A Nanobody on a Phosphoribosyltransferase-Domain Protein: Reading an Interface Swap by Swap

The target is a phosphoribosyltransferase domain-containing protein from an unclassified Nitrososphaerota archaeon. Target sequence: MLADRIDAGIKLAEKLIHLKGQDCVVLGIPRGGIVVGDQVAKSLGCKLDVVISKKINPPGNREYAIGSIMPDGTVHWNYDVSAYLEGDYLEQEIEEKKAAVKDQLKKFRGKSDYNLKEKTVILVDDGIATGATVSVILKWLAKQMSHKVYVATPVVAADVYEEIKKNCDGVVALLIPTFFNAVSQFYEKFNEVEDKEVLNILSRHGN

The binder is a nanobody, numbered here sequentially along the chain shown. Starting binder sequence: DVQLQASGGGSVQAGGSLRLSCVASQNNFSLEWAGWYRQVPGSQRERVALILEDRIRYAGSVEGRFTISRDNAKNSIYLQMNNLKPEDSAVYYCRAYDGNFYWGQGTQVTVSS

The structures and the binding outcomes below all come from computation; they are plausible estimates, and nothing here has been measured.

The site on the target mixes greasy and charged surface. W77 lies on a strand, L85 in a loop, and L90 and I94 on a helix that also carries E91 and K98. K139 and K143 sit on another helical stretch, and G73 and V75 lie on strands. In the starting model, the binder's W33 (CDR1) covers W77, L85, L90 and I94, while L50 and L52 (CDR2) rest on L85, W77 and V81. Y97 (CDR3) hydrogen-bonds through its side chain to the backbone of G73 and packs against V75 and I94. Around this core, binder E32 pairs with K139, R95 with E91, and D98 with K143. Each variant below changes the best design so far, which we call the reference.

The first variant is R95->H, in CDR3. Of the two, the reference and the R95->H variant, the better predicted binder is neither. Arginine forms a salt bridge with target E91; histidine replaces it with a hydrogen bond to the same residue. A polar link to E91 survives, which may be why little changes. The reference stays as it was.

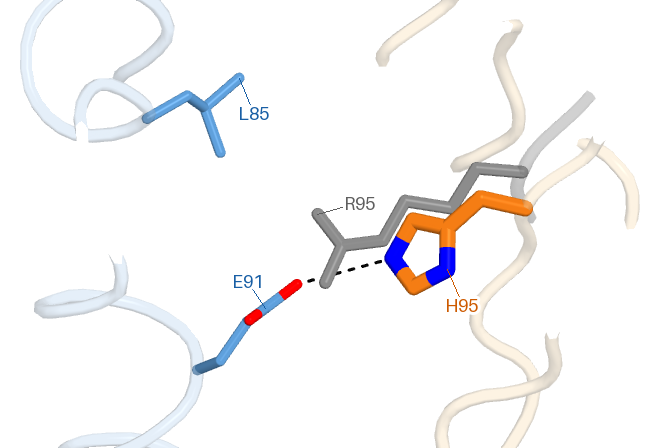
Close-up of R95->H, with the old side chain in gray, the new one in orange and target residues L85 and E91 in blue. Only one of the repeated predictions is pictured each time, with dashes for its possible hydrogen bonds; a bond that most other predictions lack is treated as absent in the text.

The next variant is R55->Y, in CDR2. Relative to the reference, R55->Y is predicted to favor complex formation with the target, and by a large margin. The arginine packs on D80 and forms a salt bridge with it. The tyrosine gives that up, hydrogen-bonds to the backbone of Y79, and packs on V81 and S82, while neighboring R57 now reaches L85. An aromatic side chain probably suits this partly nonpolar patch better than a charged one. The swap is kept, and the reference now carries Y55.

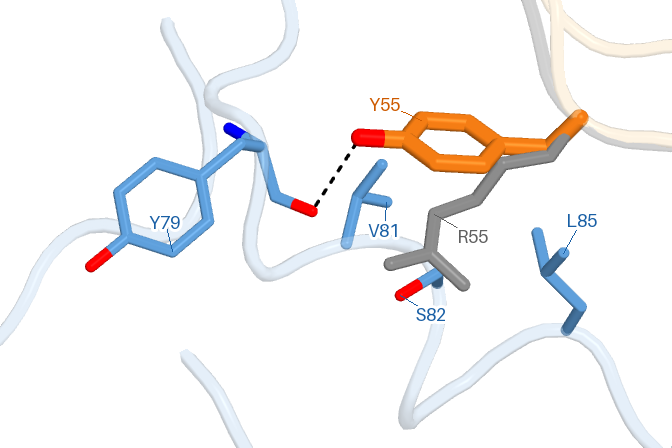
Close-up of R55->Y near target residues Y79, V81, S82 and L85, with the old binder laid onto the new pose.

Now G99->H, in CDR3. The expected outcome of G99->H is a plain gain in binding to the target. Glycine has no side chain to offer, and only its backbone bonds to K98. Histidine keeps that bond and adds hydrogen bonds to D72 and T74, plus packing on D72 and G73. The modelled salt bridges from E32 to K139 and from R95 to E91 disappear, though R47 picks up E91. The new side-chain contacts seem to outweigh those losses. H99 joins the reference.

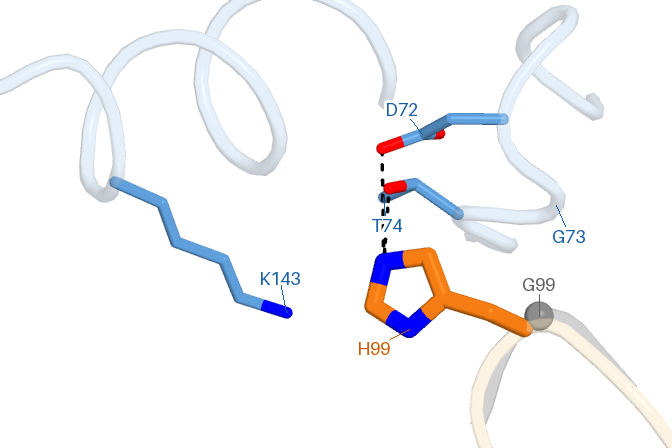
Close-up of G99->H, with target residues D72, G73, T74 and K143.

The next variant is L50->F, in CDR2. Here L50->F is predicted to lower binding. Leucine packs on L85 of the target, and so does phenylalanine, so the listed contacts don't explain the loss. The bulkier ring may simply fit less comfortably in the same space. The reference keeps L50.

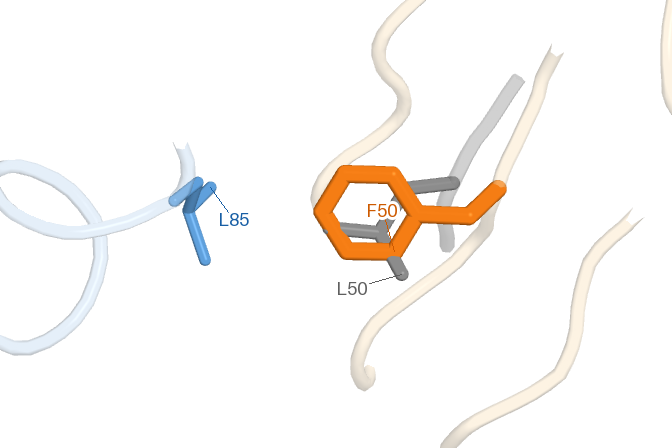
Close-up of L50->F beside target residue L85.

This variant makes three swaps together: W33->F in CDR1, L50->S in CDR2 and Y97->R in CDR3. Of the two, the better predicted binder is the reference, by far. In the reference, W33 covers W77, L90, E91 and I94, L50 packs on L85, and Y97 holds the G73 backbone and packs on V75 and I94. With all three replaced, the model finds no placement it trusts, so there are no new contacts to read. The variant cannot say which swap matters most, and none is kept.

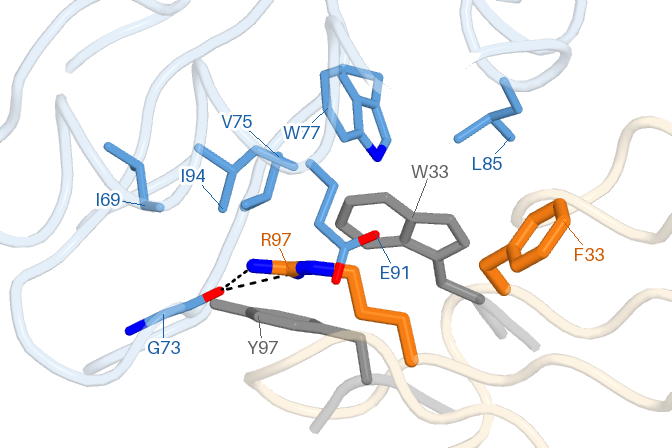
Close-up of W33->F and Y97->R, with target residues I69, G73, V75, W77, L85, E91 and I94.

Next is N100->D, in CDR3. Relative to the reference, N100->D is predicted to leave complex formation about unaffected. Asparagine hydrogen-bonds to K98. Aspartate loses that bond and sits near E95, which is also negative. Since the cost is negligible, the K98 bond probably contributes little. The reference keeps N100.

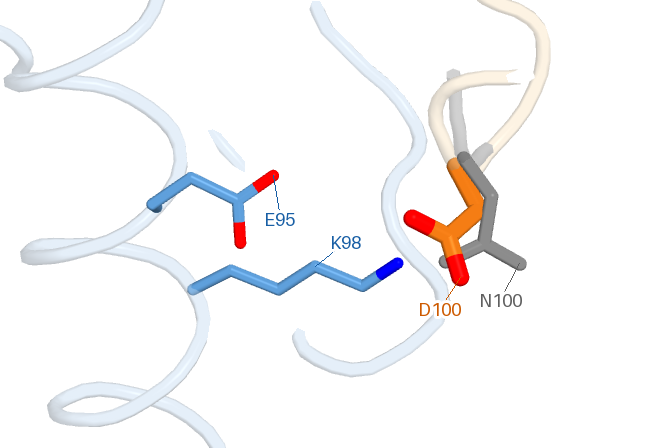
Close-up of N100->D, with target residues E95 and K98.

The next variant is L52->V, in CDR2. The expected outcome of L52->V is a large loss of binding to the target. Leucine packs on W77 and L85; valine still meets L85 and gains V81, but no longer touches W77. Nearby, Y55 loses its bond to the Y79 backbone and its packing on V81 and L85. New polar contacts to E91, from Y37 and R95, don't compensate. The shorter side chain probably leaves W77 poorly covered. L52 stays.

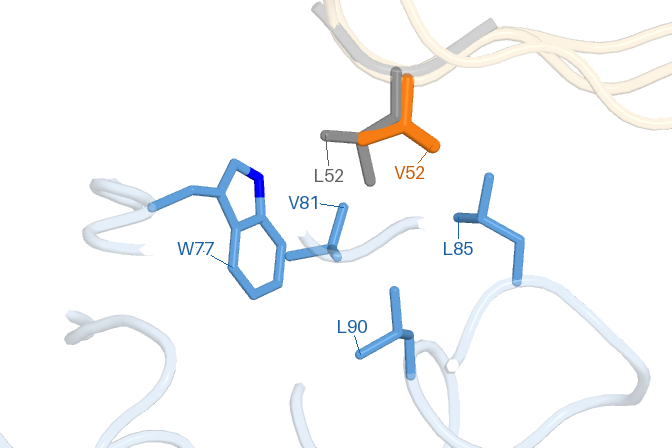
Close-up of L52->V, with target residues W77, V81, L85 and L90.

Now three swaps together: E53->L in CDR2, with H99->R and N100->D in CDR3. Here the trio is predicted to raise binding. L53 packs on W77, as E53 does. R99 gives up the side-chain hydrogen bonds of H99 but packs on D72, G73 and T74 and keeps its backbone bond to K98, despite lying close to the like-charged K143. D100 again sits near E95. The salt bridges from E32 to K139 and from R95 to E91 return. N100->D made little difference when tried alone, so the gain more likely comes from the other two swaps or from the combination, but nothing here separates them. All three enter the reference.

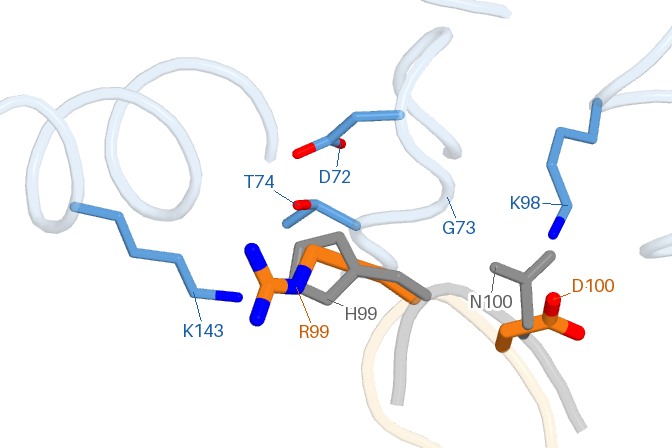
Close-up of H99->R and N100->D, with target residues D72, G73, T74, K98 and K143.

The next variant is R99->S, in CDR3. Of the two, the better predicted binder is neither. Serine keeps the backbone bond to K98, packs only on G73, and hydrogen-bonds to K143, while D98 loses its salt bridge to that same lysine. The relief of like charge near K143 may offset the lost contacts. The reference keeps R99.

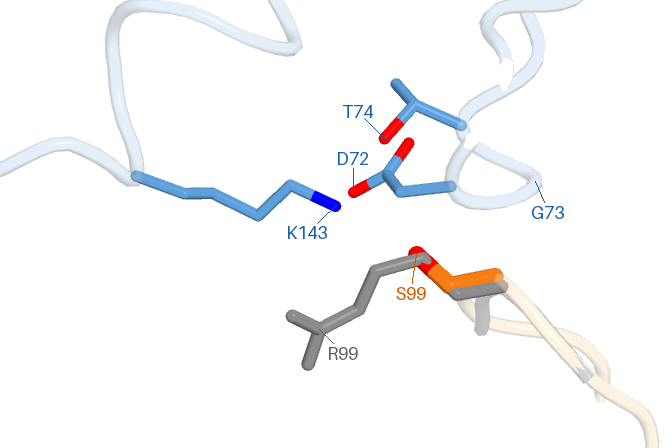
Close-up of R99->S, with target residues D72, G73, T74 and K143.

This variant combines L52->F in CDR2 with Y97->S and R99->K in CDR3. Relative to the reference, the combination is predicted to disfavor complex formation strongly. L52 packs on W77, V81 and L85; Y97 holds the G73 backbone and packs on V75 and I94; R99 lies along D72, G73 and T74. After the swaps, no reliable arrangement of the two proteins emerges. The blame can't be divided among the three, and the reference is unchanged.

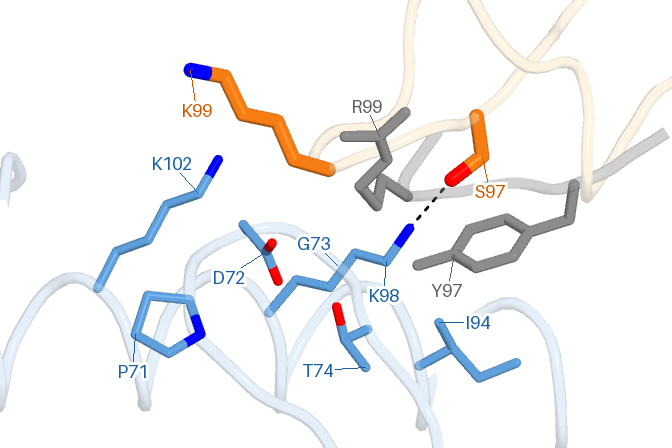
Close-up of Y97->S and R99->K, with target residues P71, D72, G73, T74, I94, K98 and K102.

Next is L50->N, in CDR2. The expected outcome of L50->N is a loss of binding to the target. Leucine packs on L85; asparagine instead hydrogen-bonds to the backbone of L85. Y55 also loses its bond to the Y79 backbone. A polar side chain is probably a poor match for the greasy L85, even with a hydrogen bond in return. L50 stays.

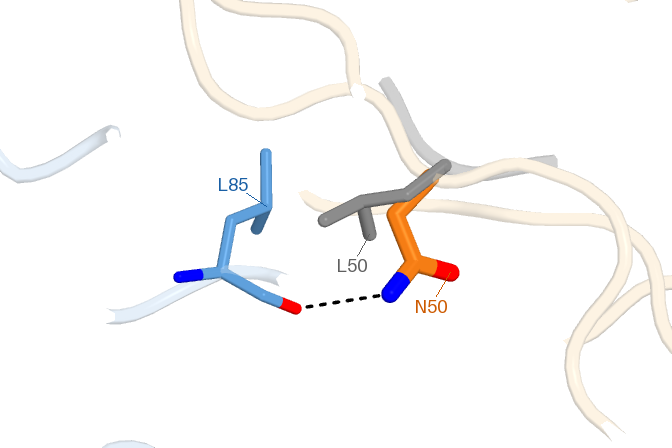
Close-up of L50->N beside target residue L85.

The next variant makes three swaps: Y55->F in CDR2, with D98->F and F101->V in CDR3. Here the trio is predicted to lower binding sharply. Y55 bonds to the Y79 backbone and packs on S82 and L85, D98 pairs with K143, and F101 packs on E91. The variant yields no dependable model of the complex. Losing the D98 charge opposite a lysine is one plausible cost, but the swaps can't be told apart. The reference stands.

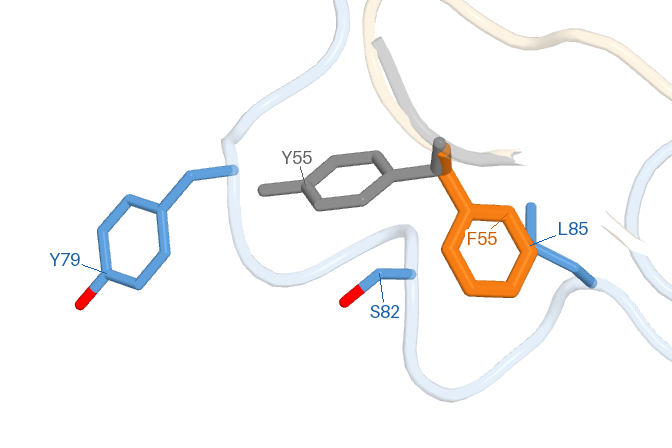
Close-up of Y55->F near target residues Y79, S82 and L85, with the variant laid onto the reference's pose.

Now W33->N in CDR1, with Y97->M and R99->Q in CDR3. Of the two, the better predicted binder is the reference, by a wide margin. W33 covers W77, L90, E91 and I94, Y97 anchors at G73, V75 and I94, and R99 packs on D72, G73 and T74. Once more the model cannot settle how the variant would dock. The swaps came together, so none can be singled out, and none is kept.

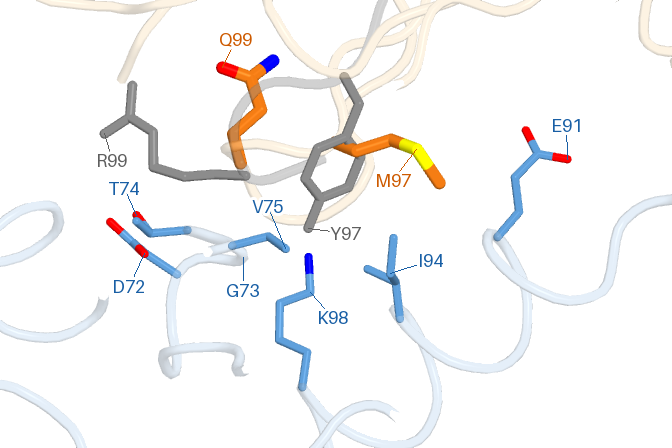
Close-up of Y97->M and R99->Q, with target residues D72, G73, T74, V75, E91, I94 and K98.

The next variant combines Y55->R and R57->S in CDR2 with R99->G in CDR3. Relative to the reference, it is predicted to disfavor complex formation strongly. R55 keeps only the packing on S82, losing the Y79 backbone bond and L85. S57 still packs on L85 but no longer bonds to the S82 backbone. G99 keeps just its backbone bond to K98, and D98 loses K143. Many contacts thin out at once, and their separate costs are unknown. The reference is unchanged.

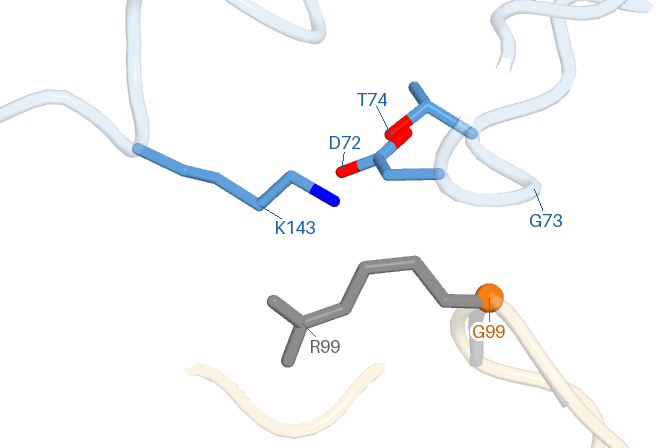
Close-up of R99->G, with target residues D72, G73, T74 and K143.

Next is Y55->R by itself, in CDR2. The expected outcome of Y55->R is a loss of binding to the target, plain but smaller than that of the previous trio. Arginine regains a salt bridge with D80 and packs on S82, but gives up the Y79 backbone bond and L85. As with R55->Y earlier, the D80 salt bridge seems worth less than the tyrosine's contacts. Y55 stays.

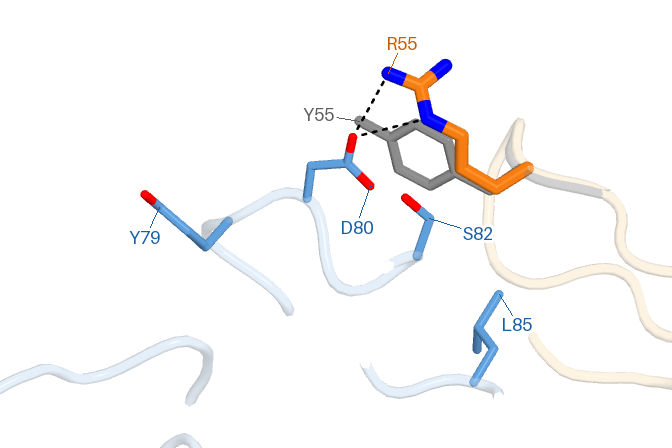
Close-up of Y55->R, with target residues Y79, D80, S82 and L85.

The next variant is Y97->T, in CDR3. Here Y97->T is predicted to lower binding sharply. Tyrosine bonds to the G73 backbone and packs on V75 and I94. With threonine, the model gives no trustworthy pose. Threonine is polar too, but it is smaller and has no aromatic ring, so it probably cannot fill the same role. Y97 stays.

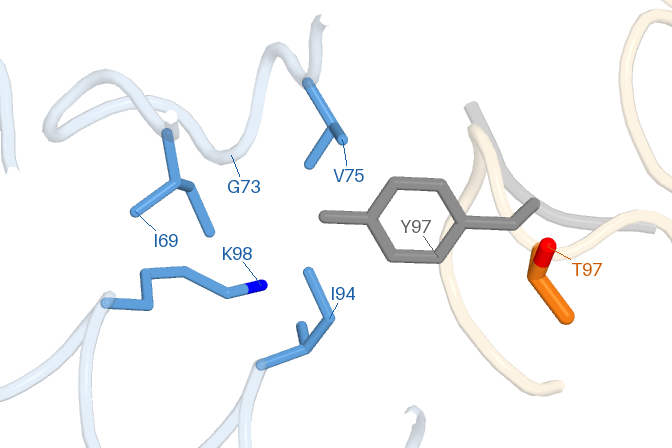
Close-up of Y97->T near target residues I69, G73, V75, I94 and K98, with the variant laid onto the reference's pose.

Now E32->R, in CDR1. Of the two, the better predicted binder is the reference. Glutamate forms a salt bridge with K139; arginine puts a second positive charge beside that lysine. D98 also loses its salt bridge to K143. Replacing attraction with repulsion is the likely reason. E32 stays.

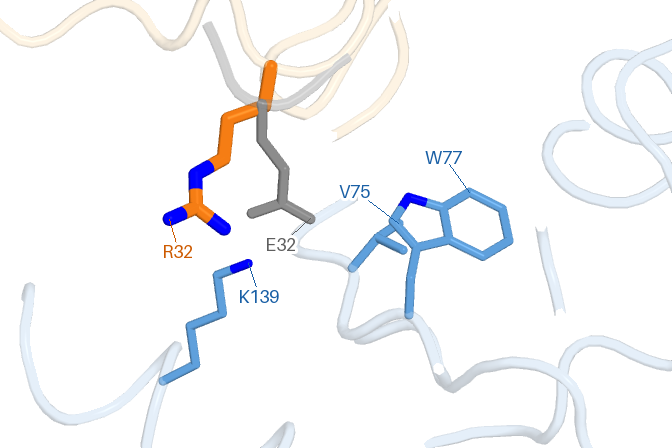
Close-up of E32->R, with target residues V75, W77 and K139.

The next variant is W33->S, in CDR1. Relative to the reference, W33->S is predicted to disfavor complex formation strongly. Tryptophan covers W77, L90, E91 and I94, whereas serine only grazes W77. L52 loses L85, and Y55 loses its bond to the Y79 backbone. New contacts from R57 to S82 don't make up for this. Serine is probably too small and too polar to cover the greasy surface. W33 stays.

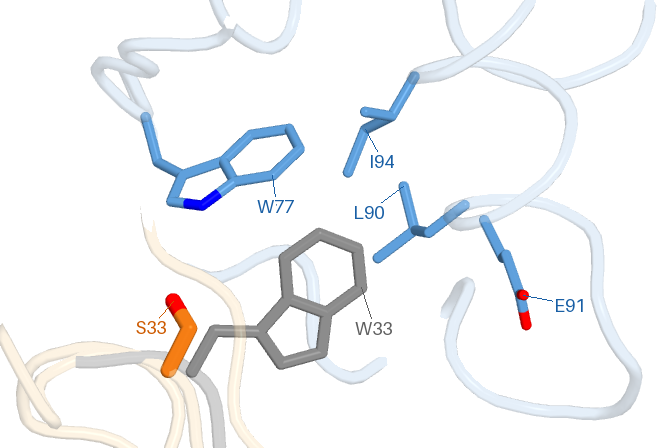
Close-up of W33->S, with target residues W77, L90, E91 and I94.

The best design overall is therefore the reference that carries E53->L, R55->Y, G99->R and N100->D relative to the start, and it is predicted to bind far better than the start. Final binder sequence: DVQLQASGGGSVQAGGSLRLSCVASQNNFSLEWAGWYRQVPGSQRERVALILLDYIRYAGSVEGRFTISRDNAKNSIYLQMNNLKPEDSAVYYCRAYDRDFYWGQGTQVTVSS

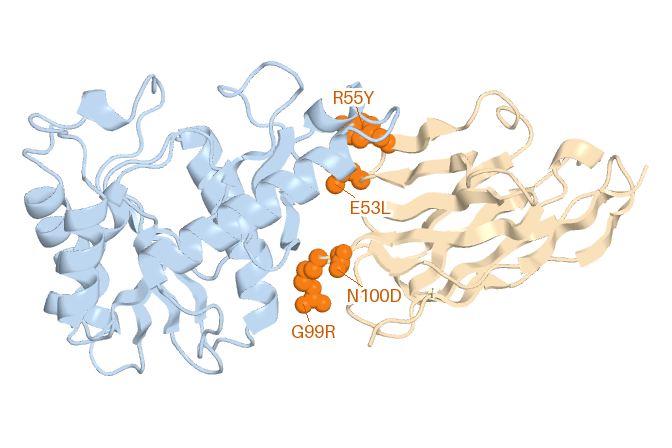
The whole final complex, with the target in pale blue, the binder in pale orange and the side chains that differ from the start as orange spheres.

What does this target want from a binder? The predictions favor a large aromatic side chain at 33, over W77, L90 and I94, and a tyrosine at 97, which combines a hydrogen bond to the G73 backbone with packing on V75 and I94. Single swaps to serine and threonine, respectively, are costly there. Between these anchors, leucine is favored at 50 and 52: phenylalanine and asparagine both do worse at 50, and shortening 52 to valine is very costly. At 55, tyrosine is preferred to arginine in both directions tested, even though arginine can pair with D80.

Charge matters at the edge. An acid at 32 suits K139, and a positive residue there is best avoided. D98 faces K143 in the same way, but it was changed only alongside other residues, so its own value is unproven.

Some positions look tolerant. Arginine and histidine score alike at 95, as do asparagine and aspartate at 100, and arginine and serine at 99. A side chain at 99 appears useful, since histidine improves on glycine. Leucine at 53 arrived with other swaps, so its share of the gain stays open. In short, the predictions favor protecting the greasy and aromatic core first, then matching charges around it, and not trading core packing for a single new polar contact.